# Designing a minibinder against the tail tube protein GTA-gp10

The target is GTA-gp10, a phage tail tube protein from Roseobacteraceae, of which the sequence shown may represent a single domain.

Target sequence: MSARRGAIPFEVDGTTFQMRFSVNAMLAYEDKFGENFVGALREMEDKDVPDFKRLRGLFWAGVGPDQISVEEAGELISDVGFSGAVALITQAAQAAFPEAVADKADDQGNAAAGGKPREKAKAST

Its site is largely helical and combines acidic residues (Glu71, Glu72, Glu75, Asp79), basic residues (Lys53, Arg56) and uncharged residues (Phe52, Gly74, Ser78, Phe82). Val12 lies on a strand, and Asp13 and Asp51 lie in loops. The binder is a helical protein of 89 residues.

Starting binder sequence: SRAEELLREMMRAAEAIIREAGEGSPPSIYFRRKLEKIRESNPSPLEGIISLQGAFARALRLWPGLSESARDELRSLARRADEQLDRES

Modelled complex:
Amino acid sequence: MSARRGAIPFEVDGTTFQMRFSVNAMLAYEDKFGENFVGALREMEDKDVPDFKRLRGLFWAGVGPDQISVEEAGELISDVGFSGAVALITQAAQAAFPEAVADKADDQGNAAAGGKPREKAKAST
Amino acid sequence: SRAEELLREMMRAAEAIIREAGEGSPPSIYFRRKLEKIRESNPSPLEGIISLQGAFARALRLWPGLSESARDELRSLARRADEQLDRES
């Protein structure tokens, strides 16, 4: 199921979806809204109150522009909660662009996650 | 507020679909469940508007046999939902 890197699963009413920002997802976003994808992502993360249409567009692109309509993405956002939707987008963005998103929050997470267990286990072979 | 008024209008349109489509029909079951979720969660007006706009889009796709006046109202409300979202950003 989760063989794809960068896919963040979530469930709504028993249906499993995946949030993933492939190159095609980013192009679909830019083609549909005429707005730079990375800029939209940054704007969403910088504001206390997100632009709902931008949030919905990013969510739509991440779930799959061929899977749902933009309006149906709004229904899914309502079901997972707006803060939940931001979290899903952020996780998918981190997975897709670790260098571009690796800021203050990632320092905290990387330190806690113990980053590279395999490097720690190299001597045990 | 304008958002609260729009949400009420959208909920009334969903209720009208429930009556028109008849008890036990797929559109009636779908919208009854949708309205129940909204009432239980007590969302902000914008959250409710986004939820119902998505439901209207799905209904228009799934049930083209709804009456012309019902479909026209759903499309009109969905447009007003977009305008409201632009206003609130």

All structures and effects reported here are computed rather than measured, and real binding may differ. Each round applies changes to the best binder so far, termed the incumbent.

## 1. p.Asp82Ile

Modelling of p.Asp82Ile places it far below the incumbent. Asp82, on binder helix 4, forms a salt bridge with target Arg56 while lying near the like-charged target Glu71. Isoleucine removes both attraction and repulsion, and no reliable complex emerges. The acid's benefits therefore appear to outweigh its costs, and it is retained.

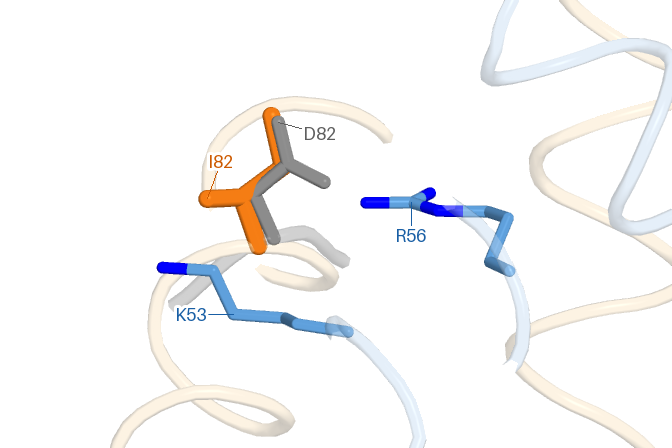
The p.Asp82Ile change beside target Lys53 and Arg56, with the old side chain gray, the new one orange and target residues blue. In every panel, a dashed line is a polar contact in that particular model; the description keeps to bonds found in a majority of the models.

## 2. p.Arg58Lys and p.Leu85Arg

The variant with p.Arg58Lys and p.Leu85Arg is predicted to perform far worse than the incumbent, and its placement is uncertain. Originally, Arg58 on binder helix 3 pairs with target Glu75, and Leu85 on helix 4 rests against target Phe52. Lysine preserves the charge with less reach, whereas arginine puts charge into a hydrophobic contact. Either could be responsible, and neither is kept.

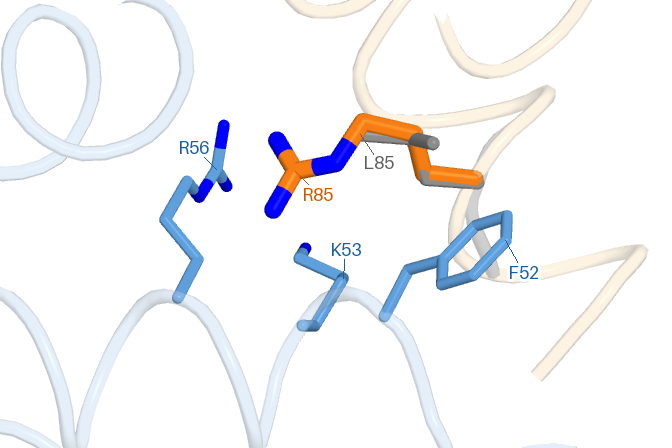
The p.Leu85Arg change, superimposed on the earlier pose, near target Phe52, Lys53 and Arg56.

## 3. p.Glu47Phe and p.Arg58Glu

Next to the incumbent, the variant with p.Glu47Phe and p.Arg58Glu is expected to bind far more weakly. No dependable pose is found. On binder helix 3, phenylalanine replaces a glutamate lying against target Phe82, and an acid replaces the partner of target Glu75. Repulsion at position 58 is plausible, but cannot be separated from the added bulk at 47. Both changes are discarded.

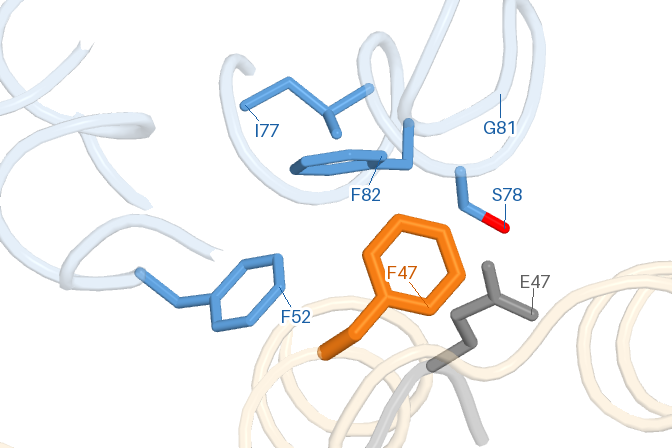
The p.Glu47Phe change among target Phe52, Ile77, Ser78, Gly81 and Phe82.

## 4. p.Arg61Tyr and p.Asp86Gln

Incorporating p.Arg61Tyr and p.Asp86Gln is predicted to reduce affinity sharply. Arg61 on binder helix 3 forms a salt bridge with target Glu72, while Asp86 on helix 4 lies against target Lys53 and pairs with its charge. Neither neutral replacement can form a salt bridge, which may explain why the variant has no well-defined pose. The incumbent stands.

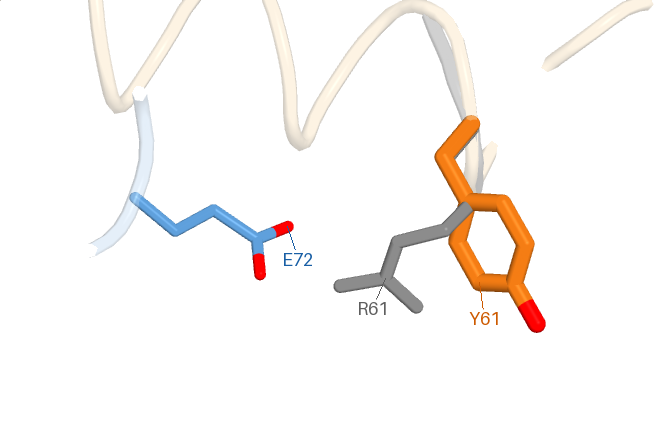
The p.Arg61Tyr change, overlaid on the earlier pose, beside target Glu72.

## 5. p.Ser89Gln

Modelling of p.Ser89Gln places it about level with the incumbent. The binder's terminal serine only grazes target Asp51, whereas the longer glutamine settles against target Phe52. Binder Asp82 also loses its unfavorable proximity to target Glu71. Neither difference yields a clear advantage, so serine stays.

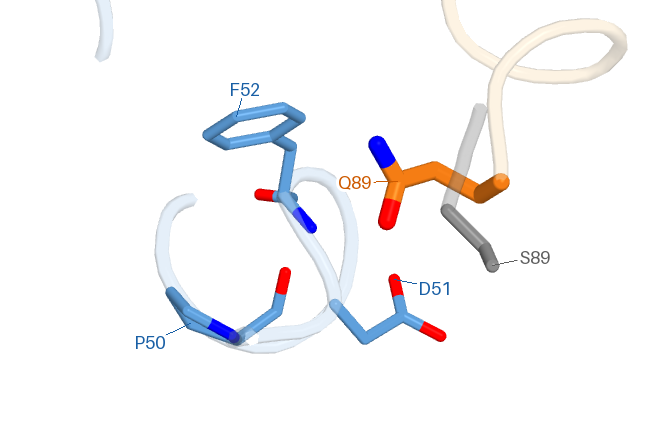
The p.Ser89Gln change near target Pro50, Asp51 and Phe52.

## 6. p.Arg61Met

Against the target, the p.Arg61Met variant is predicted to perform far worse than the incumbent. Methionine is long and flexible like arginine, but cannot form the salt bridge with target Glu72, and the binder is no longer reliably positioned. This single change suggests that charge matters at position 61, consistent with round 4. Arginine is retained.

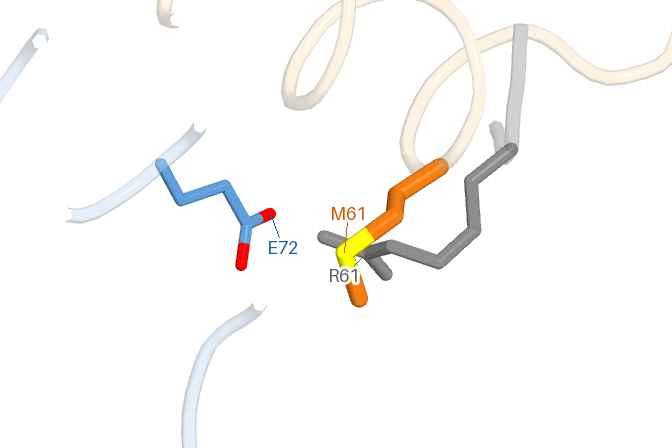
The p.Arg61Met change opposite target Glu72.

## 7. p.Tyr30Arg

Next to the incumbent, the p.Tyr30Arg variant is expected to bind better. Tyr30, on binder helix 2, makes a hydrogen bond to target Glu75, and arginine converts this into a salt bridge. A long, positive side chain probably complements this acidic surface better than a neutral hydroxyl does. The variant becomes the incumbent.

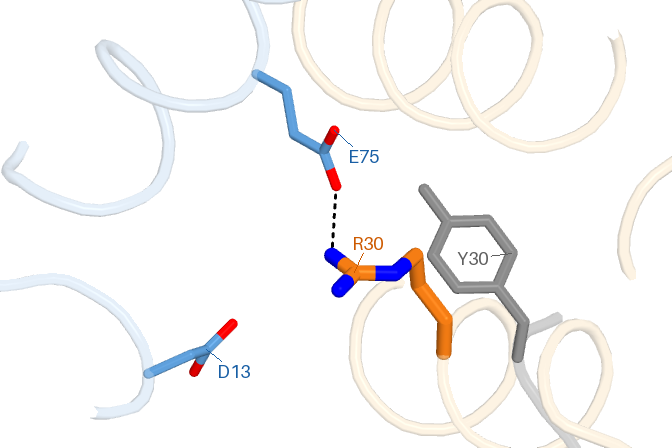
The p.Tyr30Arg change with target Asp13 and Glu75.

## 8. p.Gly54His and p.Ala55Lys

Incorporating p.Gly54His and p.Ala55Lys is expected to reduce affinity greatly. On binder helix 3, Gly54 lightly contacts target Glu71, Glu72 and Glu75, and Ala55 just reaches that same Glu75. With both enlarged, no credible complex is obtained. Histidine may be too large for the space beside glycine, although lysine could also contribute. Neither is adopted.

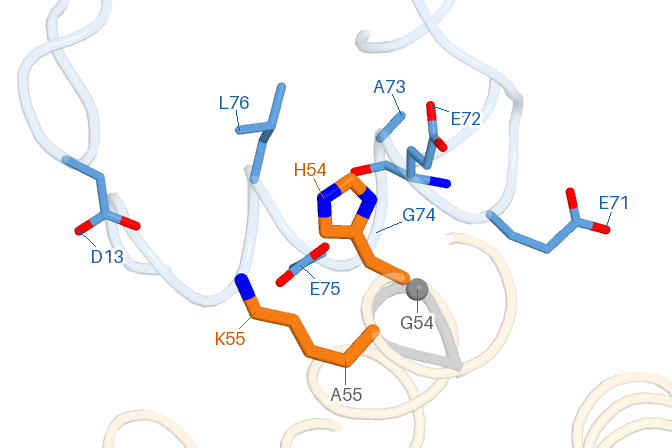
The p.Gly54His and p.Ala55Lys changes, superimposed on the earlier pose, facing target Asp13 and the stretch from Glu71 to Leu76.

## 9. p.Arg33Ser

Modelling of p.Arg33Ser places it above the incumbent. Arg33, on binder helix 2, forms a salt bridge with target Asp13 in the incumbent, whereas serine makes no lasting contact. These contacts do not explain the gain. One possibility is reduced crowding of positive charge among binder Arg30, Lys34 and Lys37. The new incumbent carries both Arg30 and Ser33.

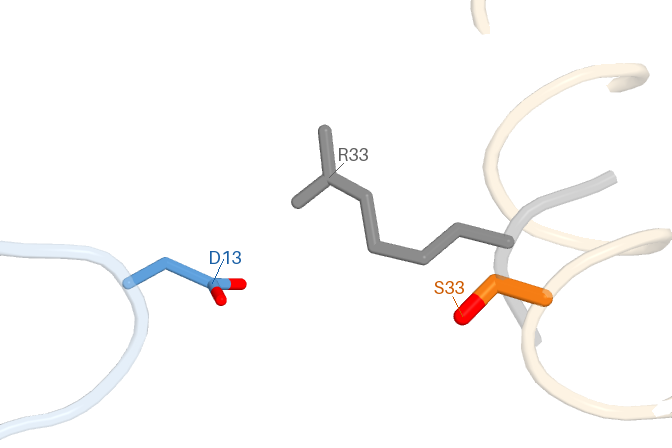
The p.Arg33Ser change beside target Asp13.

## 10. p.Leu46Asp

The p.Leu46Asp variant is predicted to perform far worse than the incumbent. Position 46, on binder helix 3, lies against target Phe52 with either side chain, but a carboxylate is probably a poor partner for an aromatic face. Binder Lys37 also exchanges its hydrogen bond to the target Ser78 backbone for a salt bridge with target Asp79. Leucine stays.

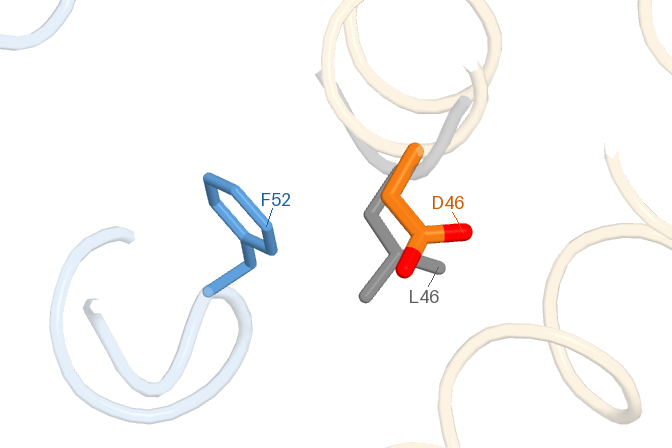
The p.Leu46Asp change against target Phe52.

## 11. p.Glu47Met

Next to the incumbent, the p.Glu47Met variant is expected to bind less well. Binder Glu47 lies against target Phe52 and Phe82, while methionine contacts Ser78 and Phe82. Binder Leu46 loses its contact with target Phe52, and binder Ile50 loses target Phe82. Binder Lys37 trades its backbone hydrogen bond for salt bridges to target Asp13 and Asp79, but these apparently fail to offset the disturbed packing. Glutamate is kept.

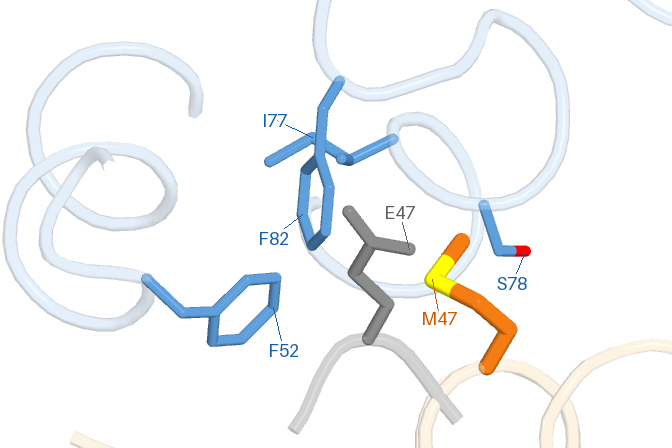
The p.Glu47Met change among target Phe52, Ile77, Ser78 and Phe82.

## 12. p.Ala70Leu and p.Leu74Ala

Incorporating p.Ala70Leu and p.Leu74Ala is predicted to reduce affinity. Neither position, both on binder helix 4, has a persistent target contact before or after. Binder Lys37 again switches from the target Ser78 backbone to Asp79. The contacts offer no clear cause, though altered packing within the binder is possible. The pair is rejected.

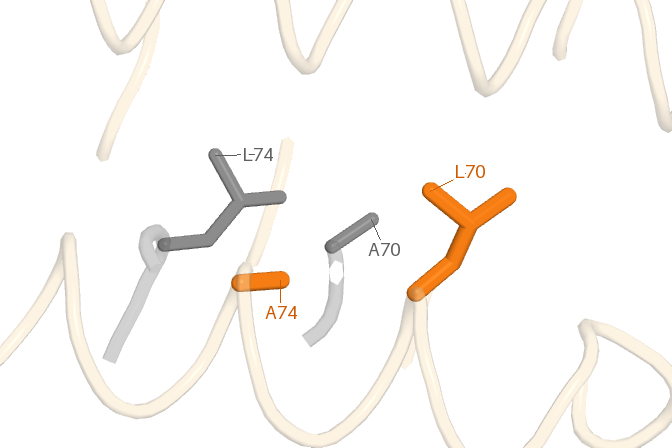
The binder changes p.Ala70Leu and p.Leu74Ala, with no target residue near enough to appear.

## 13. p.Glu47Gly

Modelling of p.Glu47Gly places it far below the incumbent. Glycine gives up the contacts with target Phe52 and Phe82, and binder Lys37 loses its hydrogen bond to the target Ser78 backbone. Glutamate's methylene groups probably supply useful packing, and glycine may also loosen the helix. The incumbent is unchanged.

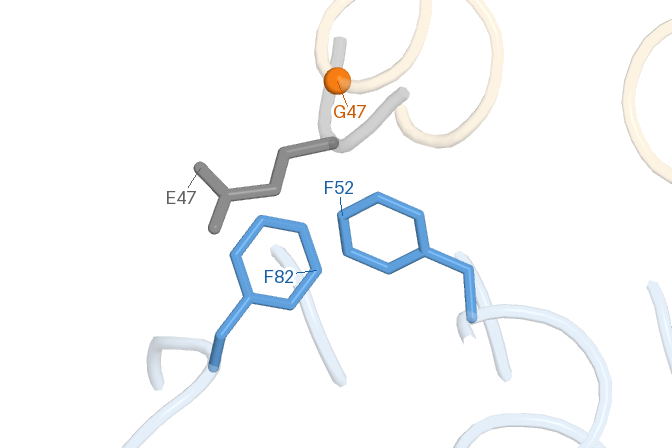
The p.Glu47Gly change near target Phe52 and Phe82.

## 14. p.Glu47Tyr and p.Gly54Tyr

The variant with p.Glu47Tyr and p.Gly54Tyr is predicted to perform far worse than the incumbent, and lacks a trustworthy pose. One ring replaces the glutamate against target Phe52 and Phe82; the other replaces the glycine facing target Glu71, Glu72 and Glu75. Crowding at position 54 would agree with round 8, but neither round isolates it. Both changes are dropped.

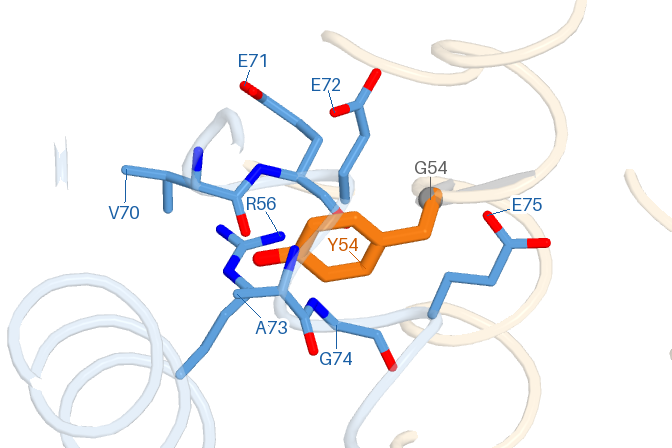
The p.Gly54Tyr change, overlaid on the earlier pose, near target Arg56 and the stretch from Val70 to Glu75.

## 15. p.Gln53His

Next to the incumbent, the p.Gln53His variant is expected to bind about equally well. Glutamine, on binder helix 3, makes a hydrogen bond to target Arg56 and rests against target Glu71. Histidine reproduces both interactions, suggesting that either hydrogen-bond acceptor can serve here. With no clear gain, glutamine remains.

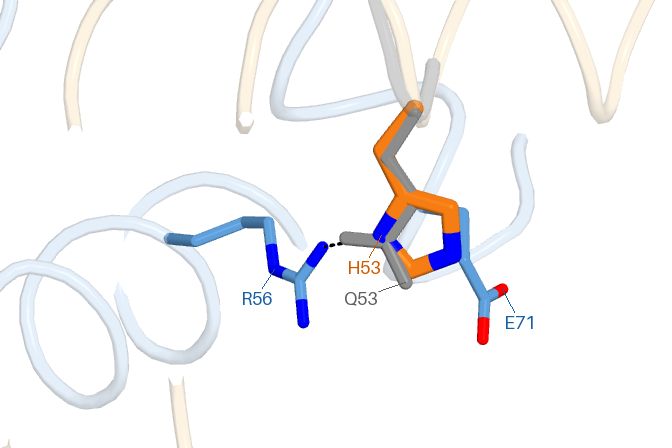
The p.Gln53His change with target Arg56 and Glu71.

## 16. p.Ser44Ile and p.Glu47Tyr

Incorporating p.Ser44Ile and p.Glu47Tyr is expected to lower affinity. Binder loop position 44 only brushes target Phe52 in either form. Tyrosine keeps the contact with target Phe52 and loses Phe82, instead resting against Ser78 and hydrogen bonding to its backbone. That exchange may be unfavorable, though isoleucine cannot be excluded as a cause. Neither is kept. Since Tyr47 permits a defined pose here, suspicion in round 14 falls more heavily on Tyr54.

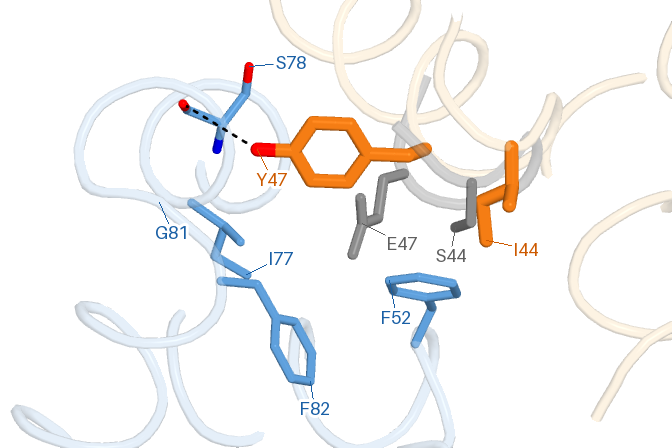
The p.Glu47Tyr and p.Ser44Ile changes near target Phe52, Ile77, Ser78, Gly81 and Phe82.

## 17. p.Arg30Tyr and p.Ala57Glu

Modelling of p.Arg30Tyr with p.Ala57Glu places the pair far below the incumbent, without a settled pose. Binder Arg30 by now forms salt bridges with target Asp13, Glu75 and Asp79, which tyrosine cannot make. On binder helix 3, an acid replaces the alanine lying against target Glu71. Because the starting design docks with Tyr30, repulsion at position 57 is a reasonable suspect, but remains unproven. Both changes are rejected.

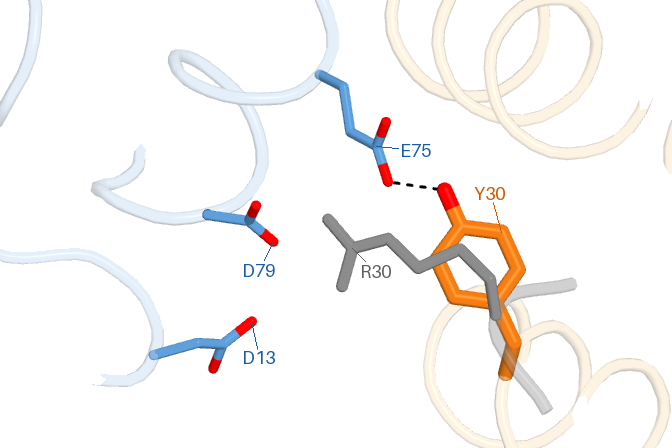
The p.Arg30Tyr change with target Asp13, Glu75 and Asp79.

## 18. p.Leu46Met and p.Ala55Tyr

The variant with p.Leu46Met and p.Ala55Tyr is predicted to perform far better than the incumbent, and replaces it. Methionine maintains the contact with target Phe52, while tyrosine, like alanine, only skims target Glu75. Binder Arg58 now also packs against that glutamate. Binder Lys37 gains a salt bridge with target Asp13 and loses its backbone hydrogen bond, and binder Arg30 loses its bridges to target Asp13 and Glu75. Flexible methionine may fit the aromatic ring better, or tyrosine may help seat its neighbors, but neither can be credited alone.

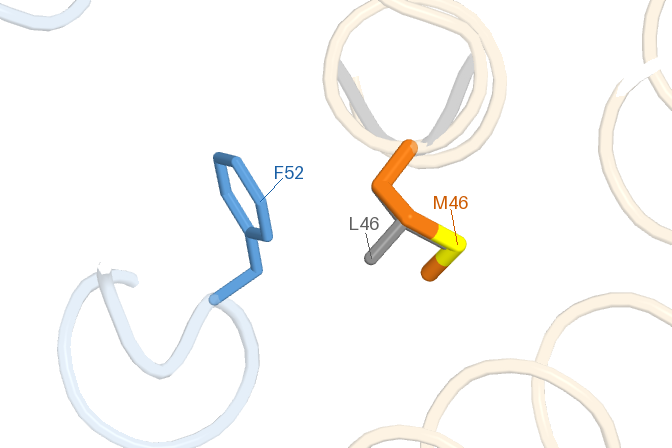
The p.Leu46Met change against target Phe52.

## The final design and the target's preferences

The best design carries p.Tyr30Arg, p.Arg33Ser, p.Leu46Met and p.Ala55Tyr. It is predicted to bind far better than the starting design, and its interface is modelled with confidence.

Final binder sequence: SRAEELLREMMRAAEAIIREAGEGSPPSIRFRSKLEKIRESNPSPMEGIISLQGYFARALRLWPGLSESARDELRSLARRADEQLDRES

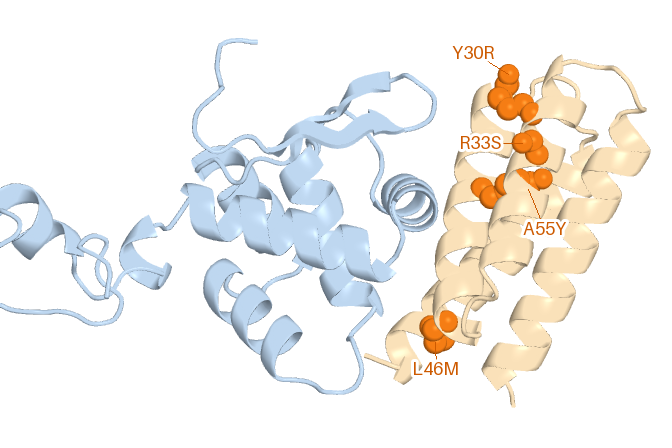
The final complex, with the target pale blue, the binder pale orange and side chains that differ from the start shown as orange spheres.

The predictions favor a binder whose helix 3 covers the target's exposed aromatic residues. Binder Met46, Glu47 and Ile50 meet target Phe52, with the latter two also reaching target Phe82. Position 46 suits a hydrophobic side chain rather than an acid, while position 47 does better with glutamate than with methionine or glycine. Nearby, binder Ser51 hydrogen bonds to target Ser78, and binder position 53 can offer glutamine or histidine to target Arg56.

Around this patch, the predictions favor complementary charge. Binder Arg58 and Arg61 pair with target Glu75 and Glu72, binder Lys34 with target Asp13 and Asp79, and binder Lys37 with target Asp13. On helix 4, binder Asp86 pairs with target Lys53. Arginine is preferred to tyrosine at binder position 30, and aspartate to isoleucine at 82, although their salt bridges are not prominent in the final complex. Additional positive charge is not always helpful, since serine outperforms arginine at 33.

The clearest changes to avoid in the binder are an acid at 46, glycine at 47 and loss of charge at 61 or 82. Paired changes suggest, less firmly, avoiding bulk at 54, acids at 57 and 58, and a positive charge at 85.